# Substitutions in a nanobody directed at a Pedobacter tail-completion protein

The target is a tail-completion protein from Pedobacter, possibly a single domain of it.

Target sequence: MGTTTALSAQESIFNRLIAADVINTSSLTGGIFKNRRPKDSLKEDIVVRVFIMNAEQVQEGVINVNIHVPNLNLTNDSTQPDEDRLIRITDIVVSALKDYRGYDYWFTIKVPGMPYPDDNNWFSNIQVEFTTLLK

Starting nanobody, numbered sequentially rather than by an antibody scheme: QVQLVESGGGLVQAGGSLRLSCAASGITLDDYDMGWYRQAPGKERELVAGIDDEGYNIYYADSVKGRFTISRDNAKNTVYLQMNSLKPEDTAVYYCAANDIDDVDTFYWGQGTQVTVSS

The predicted pose of the binder on its target:
């Protein structure tokens, strides 16, 4: 396990998405990143980031898996989500994670995708709750 | 020196509302994920609600979803927990916590504020 359970949980989710070949399966135009995607990216990117508030005795937390998809470029409106891409990529990611079990972790998908606007893109937020028995 | 100071706790009847505030000094909340935890007597401290540094990603424990709302005001360096439809089961000491977005093992804790919900 090591001394940083949340970073290990983040790494496990990241490695699972790579091993499931999510980039090719979804035809993702960008990449899978930990923490932050490239500044000003105009690509479809997946970001795996710890969102954690832990008790010392039992480590619990949330890993956010955010799927960024550029806005549609409609006449006089560049604020609308590309819902078809958001749904398709979200379904692929959820499928990759829902059957995944780490050796020392209990993972539960608590939010299987909720869309939010983010400037020139929208992202689908997947929240994965983790619990470890290691101290 | 980093301080998180909770306020707004107290005694309230079931079905009532309270608004907790957590004012930070010594850090700028722009770089922190924020959370509210609670601890009832004889129980472990549990995460109740969390909000990321930008305010977009929000988490709620199942027991409070739909009743509690977390929010942040980075200009006031403060995070809030609006607690509605309170139940006796919500009785606990509520703690604010700040987690550095660049160092997930670094936490700052407030000293806590008591919330007591009477039937």
């Amino acid at each position: 396990m090591g001394t940083t359970t949340a970073l290990s949980a983040q790494e496990s989710i990241f490695n699972r998405l790579i091993a499931a070949d999510v980039i090719n399966t979804s035809s993702l135009t960008g990449g899978i990143f930990k923490n932050r995607r490239p500044k000003d990216s105009l690509k479809e990117d997946i970001v795996v980031r710890v969102f954690i508030m832990n008790a010392e005795q039992v480590q619990e937390g949330v890993i956010n898996v955010n799927i960024h998809v550029p806005n549609l470029n409609l006449t006089n409106d560049s604020t609308q989500p590309d819902e078809d891409r958001l749904i398709r990529i979200t379904d692929i990611v959820v499928s990759a994670l829902k059957d995944y079990r780490g050796y020392d972790y209990w993972f539960t998908i608590k939010v299987p995708g909720m869309p939010y606007p983010d400037d020139n893109n929208w992202f689908s937020n997947i929240q994965v709750e983790f619990t470890t028995l290691l101290k | 020196q980093v301080q998180l100071v909770e306020s707004g706790g107290g005694l309230v009847q079931a079905g009532g509302s309270l608004r907790l505030s957590c004012a930070a000094s010594g850090i700028t909340l722009d770089d922190y994920d924020m959370g509210w935890y609670r601890q009832a007597p004889g129980k472990e401290r549990e995460l109740v609600a969390g909000i990321d540094d930008e305010g977009y990603n929000i988490y709620y424990a199942d027991s409070v979803k739909g009743r509690f709302t977390i929010s942040r005001d980075n200009a006031k360096n403060t995070v809030y927990l609006q607690m509605n439809s309170l139940k006796p089961e919500d009785t606990a000491v509520y703690y604010c916590a700040a987690n550095d977005i660049d160092d997930v093992d670094t936490f700052y804790w407030g000293q806590g504020t008591q919330v007591t919900v009477s039937s």

All structures and binding outcomes described here are predicted by computation, and none has been measured.

## CDR1, CDR2 and the target strand bearing Phe51

Trial 1 changes binder aspartate 33 to arginine and aspartate 52 to threonine. Both aspartates lie against target Phe51, and Asp33 forms a salt bridge with target Arg49. The predicted effect is negative, so the starting design remains the incumbent, the best design so far. The variant cannot be placed reliably on the target, but repulsion between the new arginine and target Arg49 is a plausible contributor.

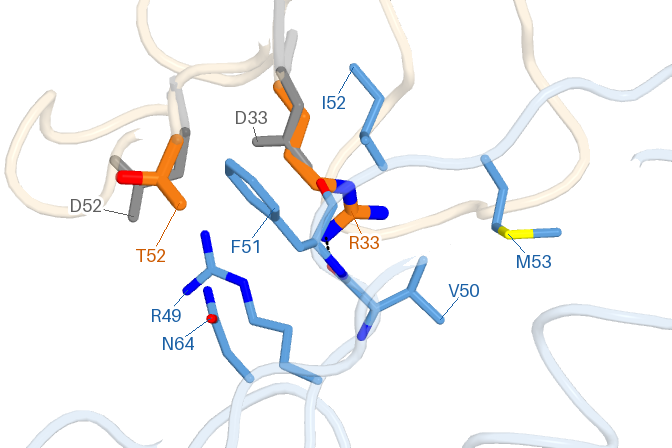
Aspartate 33 to arginine and aspartate 52 to threonine near target Arg49 and Phe51, with old side chains gray, new ones orange and target residues blue. Dashes in these pictures mark polar contacts in a single prediction; a bond that most other predictions lack is treated as absent in the text.

Trial 2 changes glycine 35 to serine, glycine 50 to alanine, aspartate 52 to isoleucine and tyrosine 59 to glutamate. Gly35 has no steady partner, Gly50 grazes target Phe51, and Asp52 rests on that ring. Tyr59 lies against target Val62 and hydrogen bonds to target Glu129. The variant comes out behind in the prediction. Its binding mode is uncertain, although replacing a hydrogen-bond donor with an acid beside Glu129 is probably unfavorable.

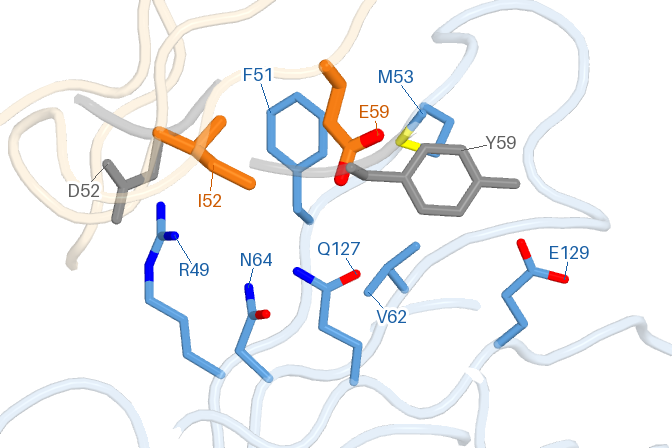
Tyrosine 59 to glutamate and aspartate 52 to isoleucine, with target Phe51, Val62 and Glu129.

Trial 3 changes glycine 35 to proline, tyrosine 59 to aspartate, isoleucine 101 to leucine and phenylalanine 107 to leucine. Gly35 and Tyr59 start as above, Ile101 brushes target Arg36 and Arg49, and Phe107 covers target Met53 and Asn54. This design is expected to be a weaker binder. No dependable complex emerges; another acid near target Glu129 and a proline that may distort the nanobody are both possible causes.

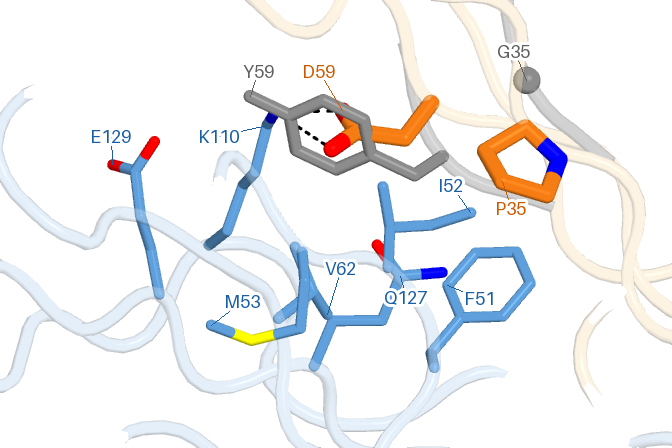
Tyrosine 59 to aspartate and glycine 35 to proline, with target Met53, Val62 and Glu129.

Trial 4 changes glycine 35 to serine, isoleucine 51 to proline, tyrosine 56 to lysine and isoleucine 101 to tyrosine. Of the old residues, only Tyr56 makes substantial contact, with target Phe123. The set is expected to reduce affinity. The model settles on no clear arrangement, so the loss of aromatic packing and backbone strain from proline remain conjectures.

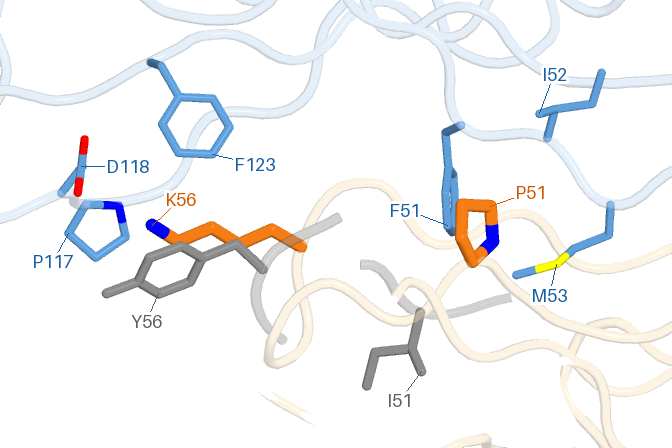
Tyrosine 56 to lysine and isoleucine 51 to proline, laid onto the incumbent's pose beside target Phe51 and Phe123.

Trial 5 changes isoleucine 51 to leucine and alanine 97 to glycine. Ile51 only skims target Phe51, and Ala97 has no consistent contact. The predicted effect is neutral, and the incumbent stays. Leu51 remains marginal, near target Phe51 and Ile52, and Gly97 engages nothing, while binder Phe107 loses its contact with target Asn54. Modest changes at these peripheral positions appear to be tolerated.

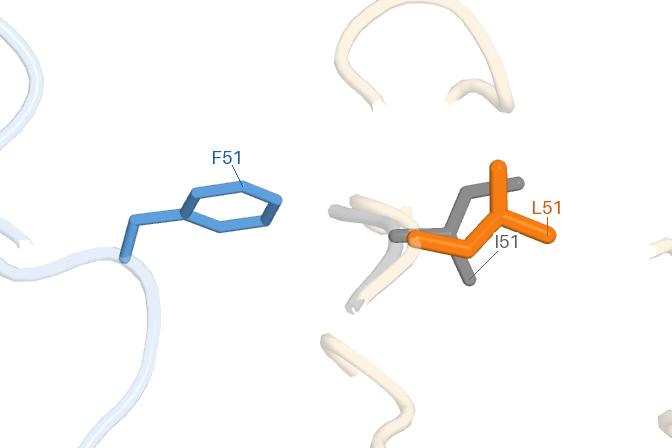
Isoleucine 51 to leucine beside target Phe51.

Trial 6 changes aspartate 33 to tyrosine, glycine 35 to leucine, tyrosine 56 to glycine and aspartate 105 to asparagine. Asp33 pairs with target Arg49 and Tyr56 meets target Phe123, whereas Asp105 just reaches target Thr3 and Gly35 has no partner. The variant comes out behind in the prediction. It has no trustworthy placement, perhaps because a salt bridge and an aromatic contact are removed together.

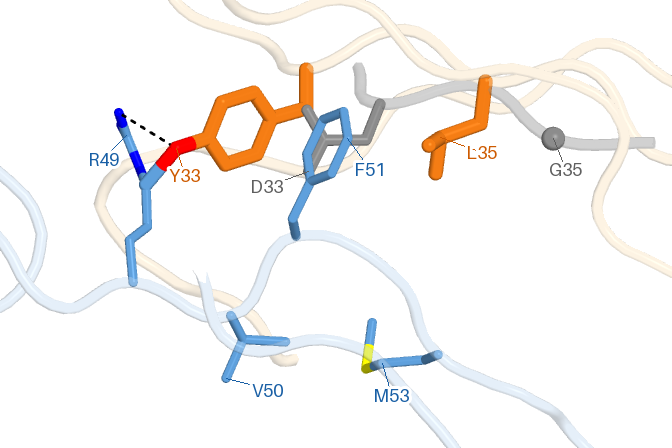
Aspartate 33 to tyrosine and glycine 35 to leucine, with target Arg49, Phe51 and Met53.

## The target's sheet face and exposed backbone

Trial 7 changes asparagine 57 to arginine and asparagine 99 to glutamine. Asn57 hydrogen bonds to target Asn125, while Asn99 scarcely reaches target Ile52 and Met53. The predicted effect is strongly positive, and this design becomes the incumbent.

Arg57 lies across target Tyr116, Phe123 and Asn125. Gln99, one methylene longer than asparagine, now hydrogen bonds to the backbone of target Ile52 and Met53. A close approach of like charges, binder Glu54 and target Asp118, also disappears. Greater reach probably helps, though the contributions of the two substitutions cannot be separated.

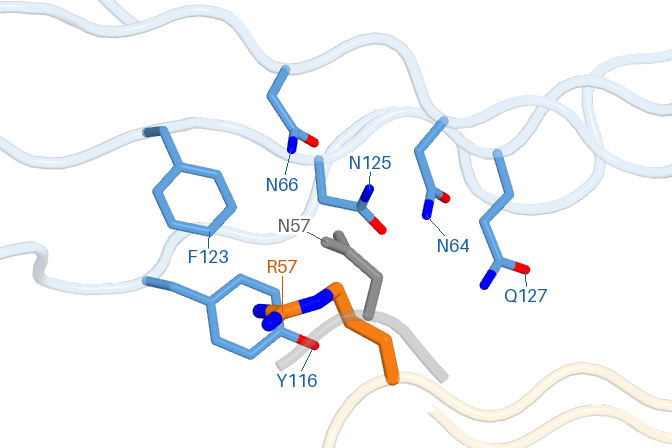
Asparagine 57 to arginine, with target Tyr116, Phe123 and Asn125.

Trial 8 changes isoleucine 51 to leucine, aspartate 52 to arginine, tyrosine 59 to leucine and isoleucine 101 to tryptophan. Ile51 is peripheral, Asp52 contacts target Phe51, and Tyr59 engages target Val62, Lys110 and Glu129. The backbone of Ile101 hydrogen bonds to target Arg49. The result is expected to be a much weaker binder. With no reliable complex to inspect, possible causes include crowding, added positive charge near Arg49 and loss of the tyrosine hydroxyl.

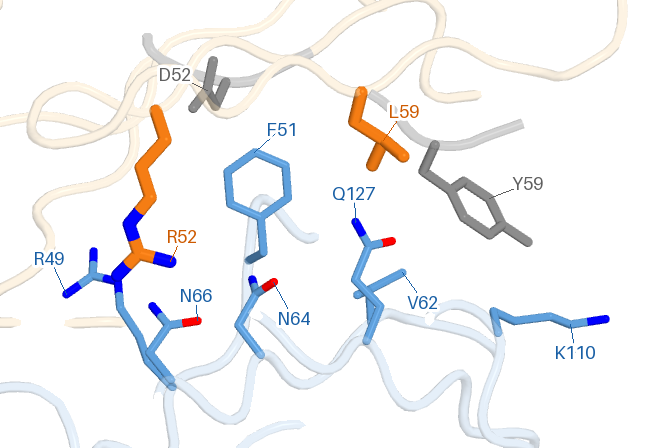
Tyrosine 59 to leucine and aspartate 52 to arginine, with target Arg49, Phe51, Val62 and Lys110.

Trial 9 changes tyrosine 56 to leucine, tyrosine 59 to proline and valine 104 to serine. In the incumbent, Tyr56 grazes target Tyr116, Tyr59 has the partners just described, and Val104 sits against target Arg49 and Val50. The variant comes out far behind in the prediction. The nanobody shifts, and although Leu56 meets target Tyr116 and Asn125, Pro59 and Ser104 make only glancing contacts. The new packing seemingly fails to make up for what tyrosine and valine supply.

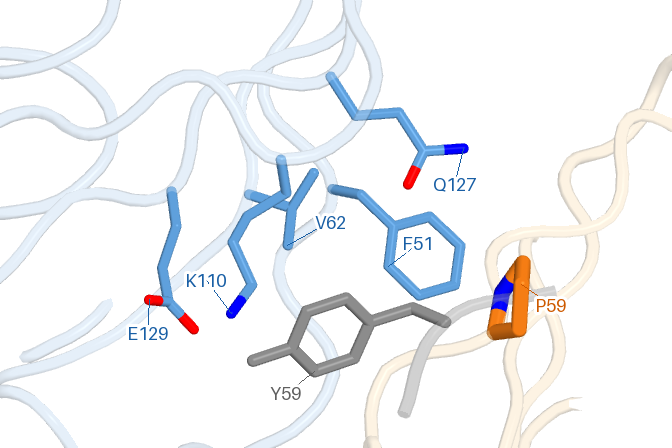
Tyrosine 59 to proline, with target Val62, Lys110, Gln127 and Glu129.

Trial 10 changes glycine 55 to valine, arginine 57 to valine and aspartate 105 to glutamate. Arg57 spans target Tyr116, Phe123 and Asn125, and the other two have no stable partners. Together the substitutions are expected to enhance affinity, and all are carried forward.

Val57 keeps the arginine's partners and adds target Phe51, while binder Tyr56 settles against target Pro117 and Phe123. Val55 and Glu105 make no steady contact in this model. A compact hydrophobic side chain at position 57 appears to suit the aromatic patch, though its effect is not isolated.

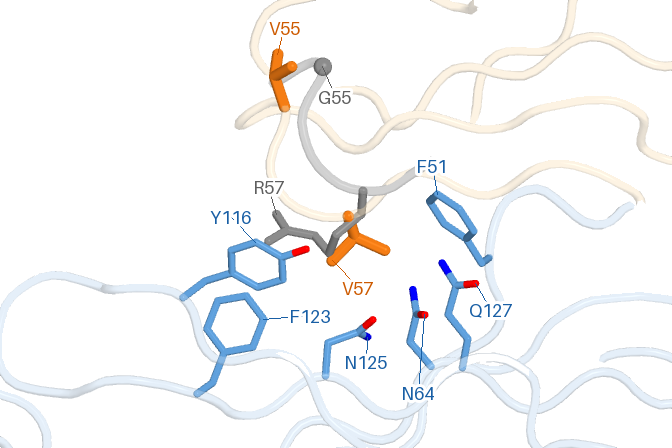
Arginine 57 to valine and glycine 55 to valine, with target Phe51, Tyr116 and Phe123.

## CDR3 and its neighboring loops

Trial 11 changes aspartate 33 to glutamate, methionine 34 to valine and aspartate 102 to glutamate. Asp33 now lies against target Phe51 and Ile52, Met34 brushes that isoleucine, and Asp102 forms a salt bridge with target Arg36. The predicted effect is strongly negative.

Glu102 preserves its salt bridge and Glu33 gains one with target Arg49, but binder Val104 and Phe107 lose packing along the target strand from Arg49 to Ile52. These contacts do not fully explain so large a drop. Met34 usually points into a nanobody's core, so replacing it may disturb the loops indirectly.

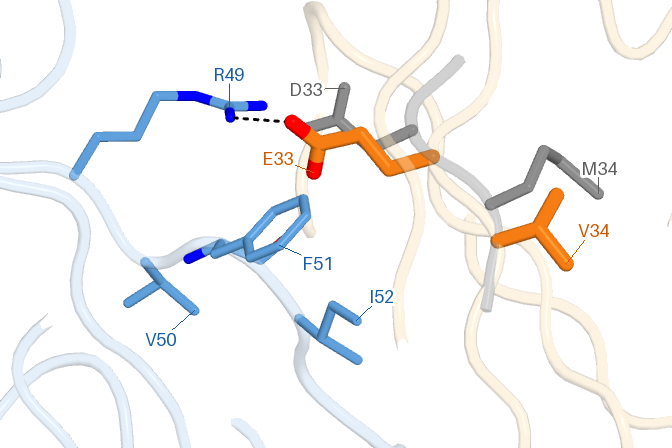
Aspartate 33 to glutamate and methionine 34 to valine, with target Arg49, Phe51 and Ile52.

Trial 12 changes aspartate 33 to asparagine, tyrosine 56 to asparagine, isoleucine 58 to threonine and valine 104 to proline. Asp33 touches target Phe51 and Ile52, and Tyr56 covers target Tyr116, Pro117 and Phe123. Ile58 hydrogen bonds through its backbone to target Gln127, and Val104 meets target Asn35, Arg49 and Val50. The variant comes out ahead in the prediction and replaces the incumbent.

Asn33 hydrogen bonds to the backbone of target Phe51, Thr58 retains the bond to Gln127, and Pro104 rests on Val50. Asn56 gives up most of the tyrosine's contacts. An amide can donate a hydrogen bond where a carboxylate cannot, and proline may stiffen CDR3; either could offset that loss.

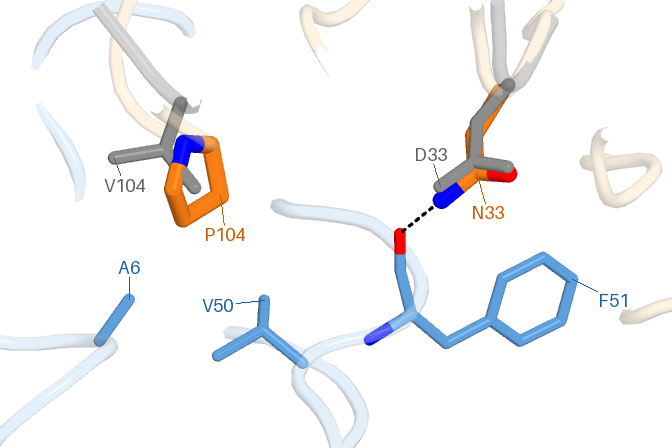
Valine 104 to proline and aspartate 33 to asparagine near target Ala6, Val50 and Phe51, with the earlier binder laid onto the variant's pose.

Trial 13 changes asparagine 56 to aspartate, tyrosine 59 to histidine, isoleucine 101 to valine and aspartate 102 to isoleucine. Asn56 and Ile101 lightly touch target Tyr116 and Arg49, respectively. Tyr59 engages target Phe51, Val62, Lys110 and Glu129, and Asp102 pairs with target Arg36. Predicted affinity is essentially unchanged, and the incumbent is retained.

His59 still lies against target Phe51 and Val62 and hydrogen bonds to target Gln127, suggesting that another polar ring can serve here. The Arg36 salt bridge is lost, perhaps balanced by a new one between binder Glu54 and target Arg49.

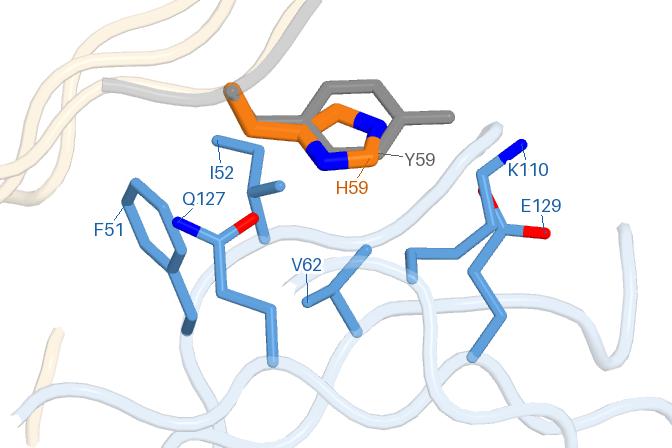
Tyrosine 59 to histidine, with target Phe51, Val62, Gln127 and Glu129.

Trial 14 changes aspartate 52 to isoleucine and glutamate 105 to serine. Asp52 contacts target Phe51. In the current incumbent, Glu105 lies against target Thr4 and Val58 and hydrogen bonds to Thr4 and the backbone of target Thr5 and Ala6. The pair is expected to reduce affinity sharply.

The nanobody shifts; its Ile52 still meets Phe51, but Ser105 has no steady partner. A carboxylate suits the free backbone amides at the start of a helix, and serine is probably too short to reach them. Position 52 may share responsibility, since every variant that replaces its aspartate falls behind.

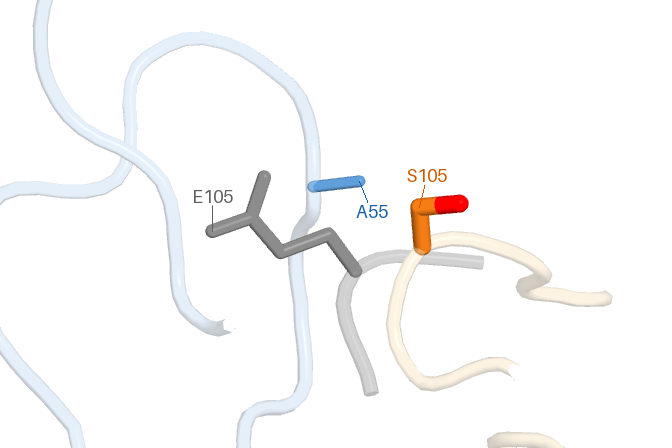
Glutamate 105 to serine near target Ala55, with the earlier binder laid onto the variant's pose.

Trial 15 changes valine 57 to glycine and aspartate 102 to isoleucine. Val57 nestles among target Phe51, Tyr116 and Phe123, and Asp102 pairs with target Arg36. This design is expected to be a far weaker binder. Gly57 hardly reaches the aromatic patch, and Ile102 makes no lasting contact. Because Ile102 is tolerated in trial 13, the missing valine is the likelier cause, although other substitutions may compensate in that trial.

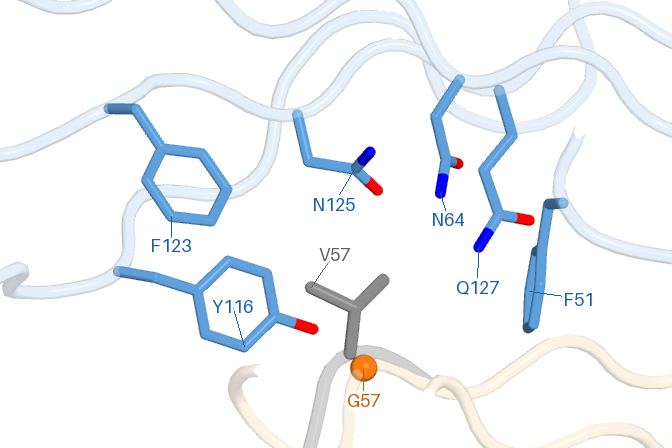
Valine 57 to glycine, with target Phe51, Tyr116 and Phe123.

## The interface as a whole

The best design is that of trial 12, which also inherits the substitutions of trial 10 and Gln99 from trial 7. It comes out far ahead of the starting nanobody in the prediction, and its interface is modelled with confidence.

Final sequence: QVQLVESGGGLVQAGGSLRLSCAASGITLDDYNMGWYRQAPGKERELVAGIDDEVNVTYYADSVKGRFTISRDNAKNTVYLQMNSLKPEDTAVYYCAAQDIDDPETFYWGQGTQVTVSS

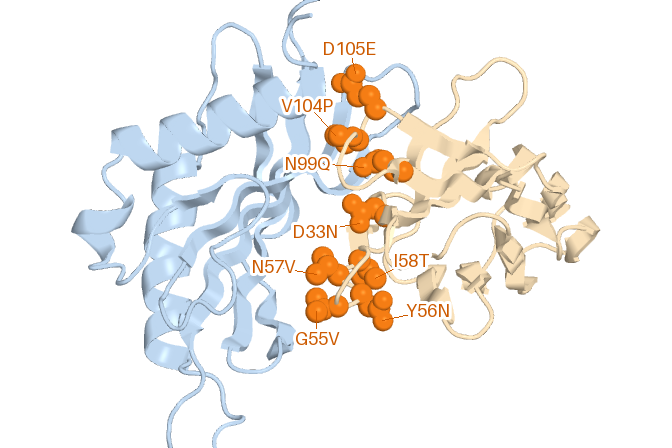
The whole final complex, with the target pale blue, the binder pale orange and side chains that differ from the start as orange spheres.

The predictions favor a binder that covers the aromatic patch of target Phe51, Tyr116 and Phe123 with compact hydrophobic side chains. Val57 does this, joined in the final model by Val55. Beside the patch, they favor a ring capable of hydrogen bonding at binder position 59, either tyrosine or possibly histidine.

They also favor hydrogen bonds to the target backbone from Phe51 to Met53, supplied by binder Asn33, Gln99 and Tyr37, with Leu47, Pro104 and Phe107 packing nearby. Binder acids suit the rim: Glu105 at the start of the target's N-terminal helix, Asp53 at target Arg49, Asp62 at target Lys110 and the apparently more dispensable Asp102 at target Arg36.

The changes to avoid, each inferred from combined substitutions, are glycine at binder position 57, an acid, leucine or proline at 59, larger side chains at 33, serine at 105, and replacement of Gly35 or Asp52.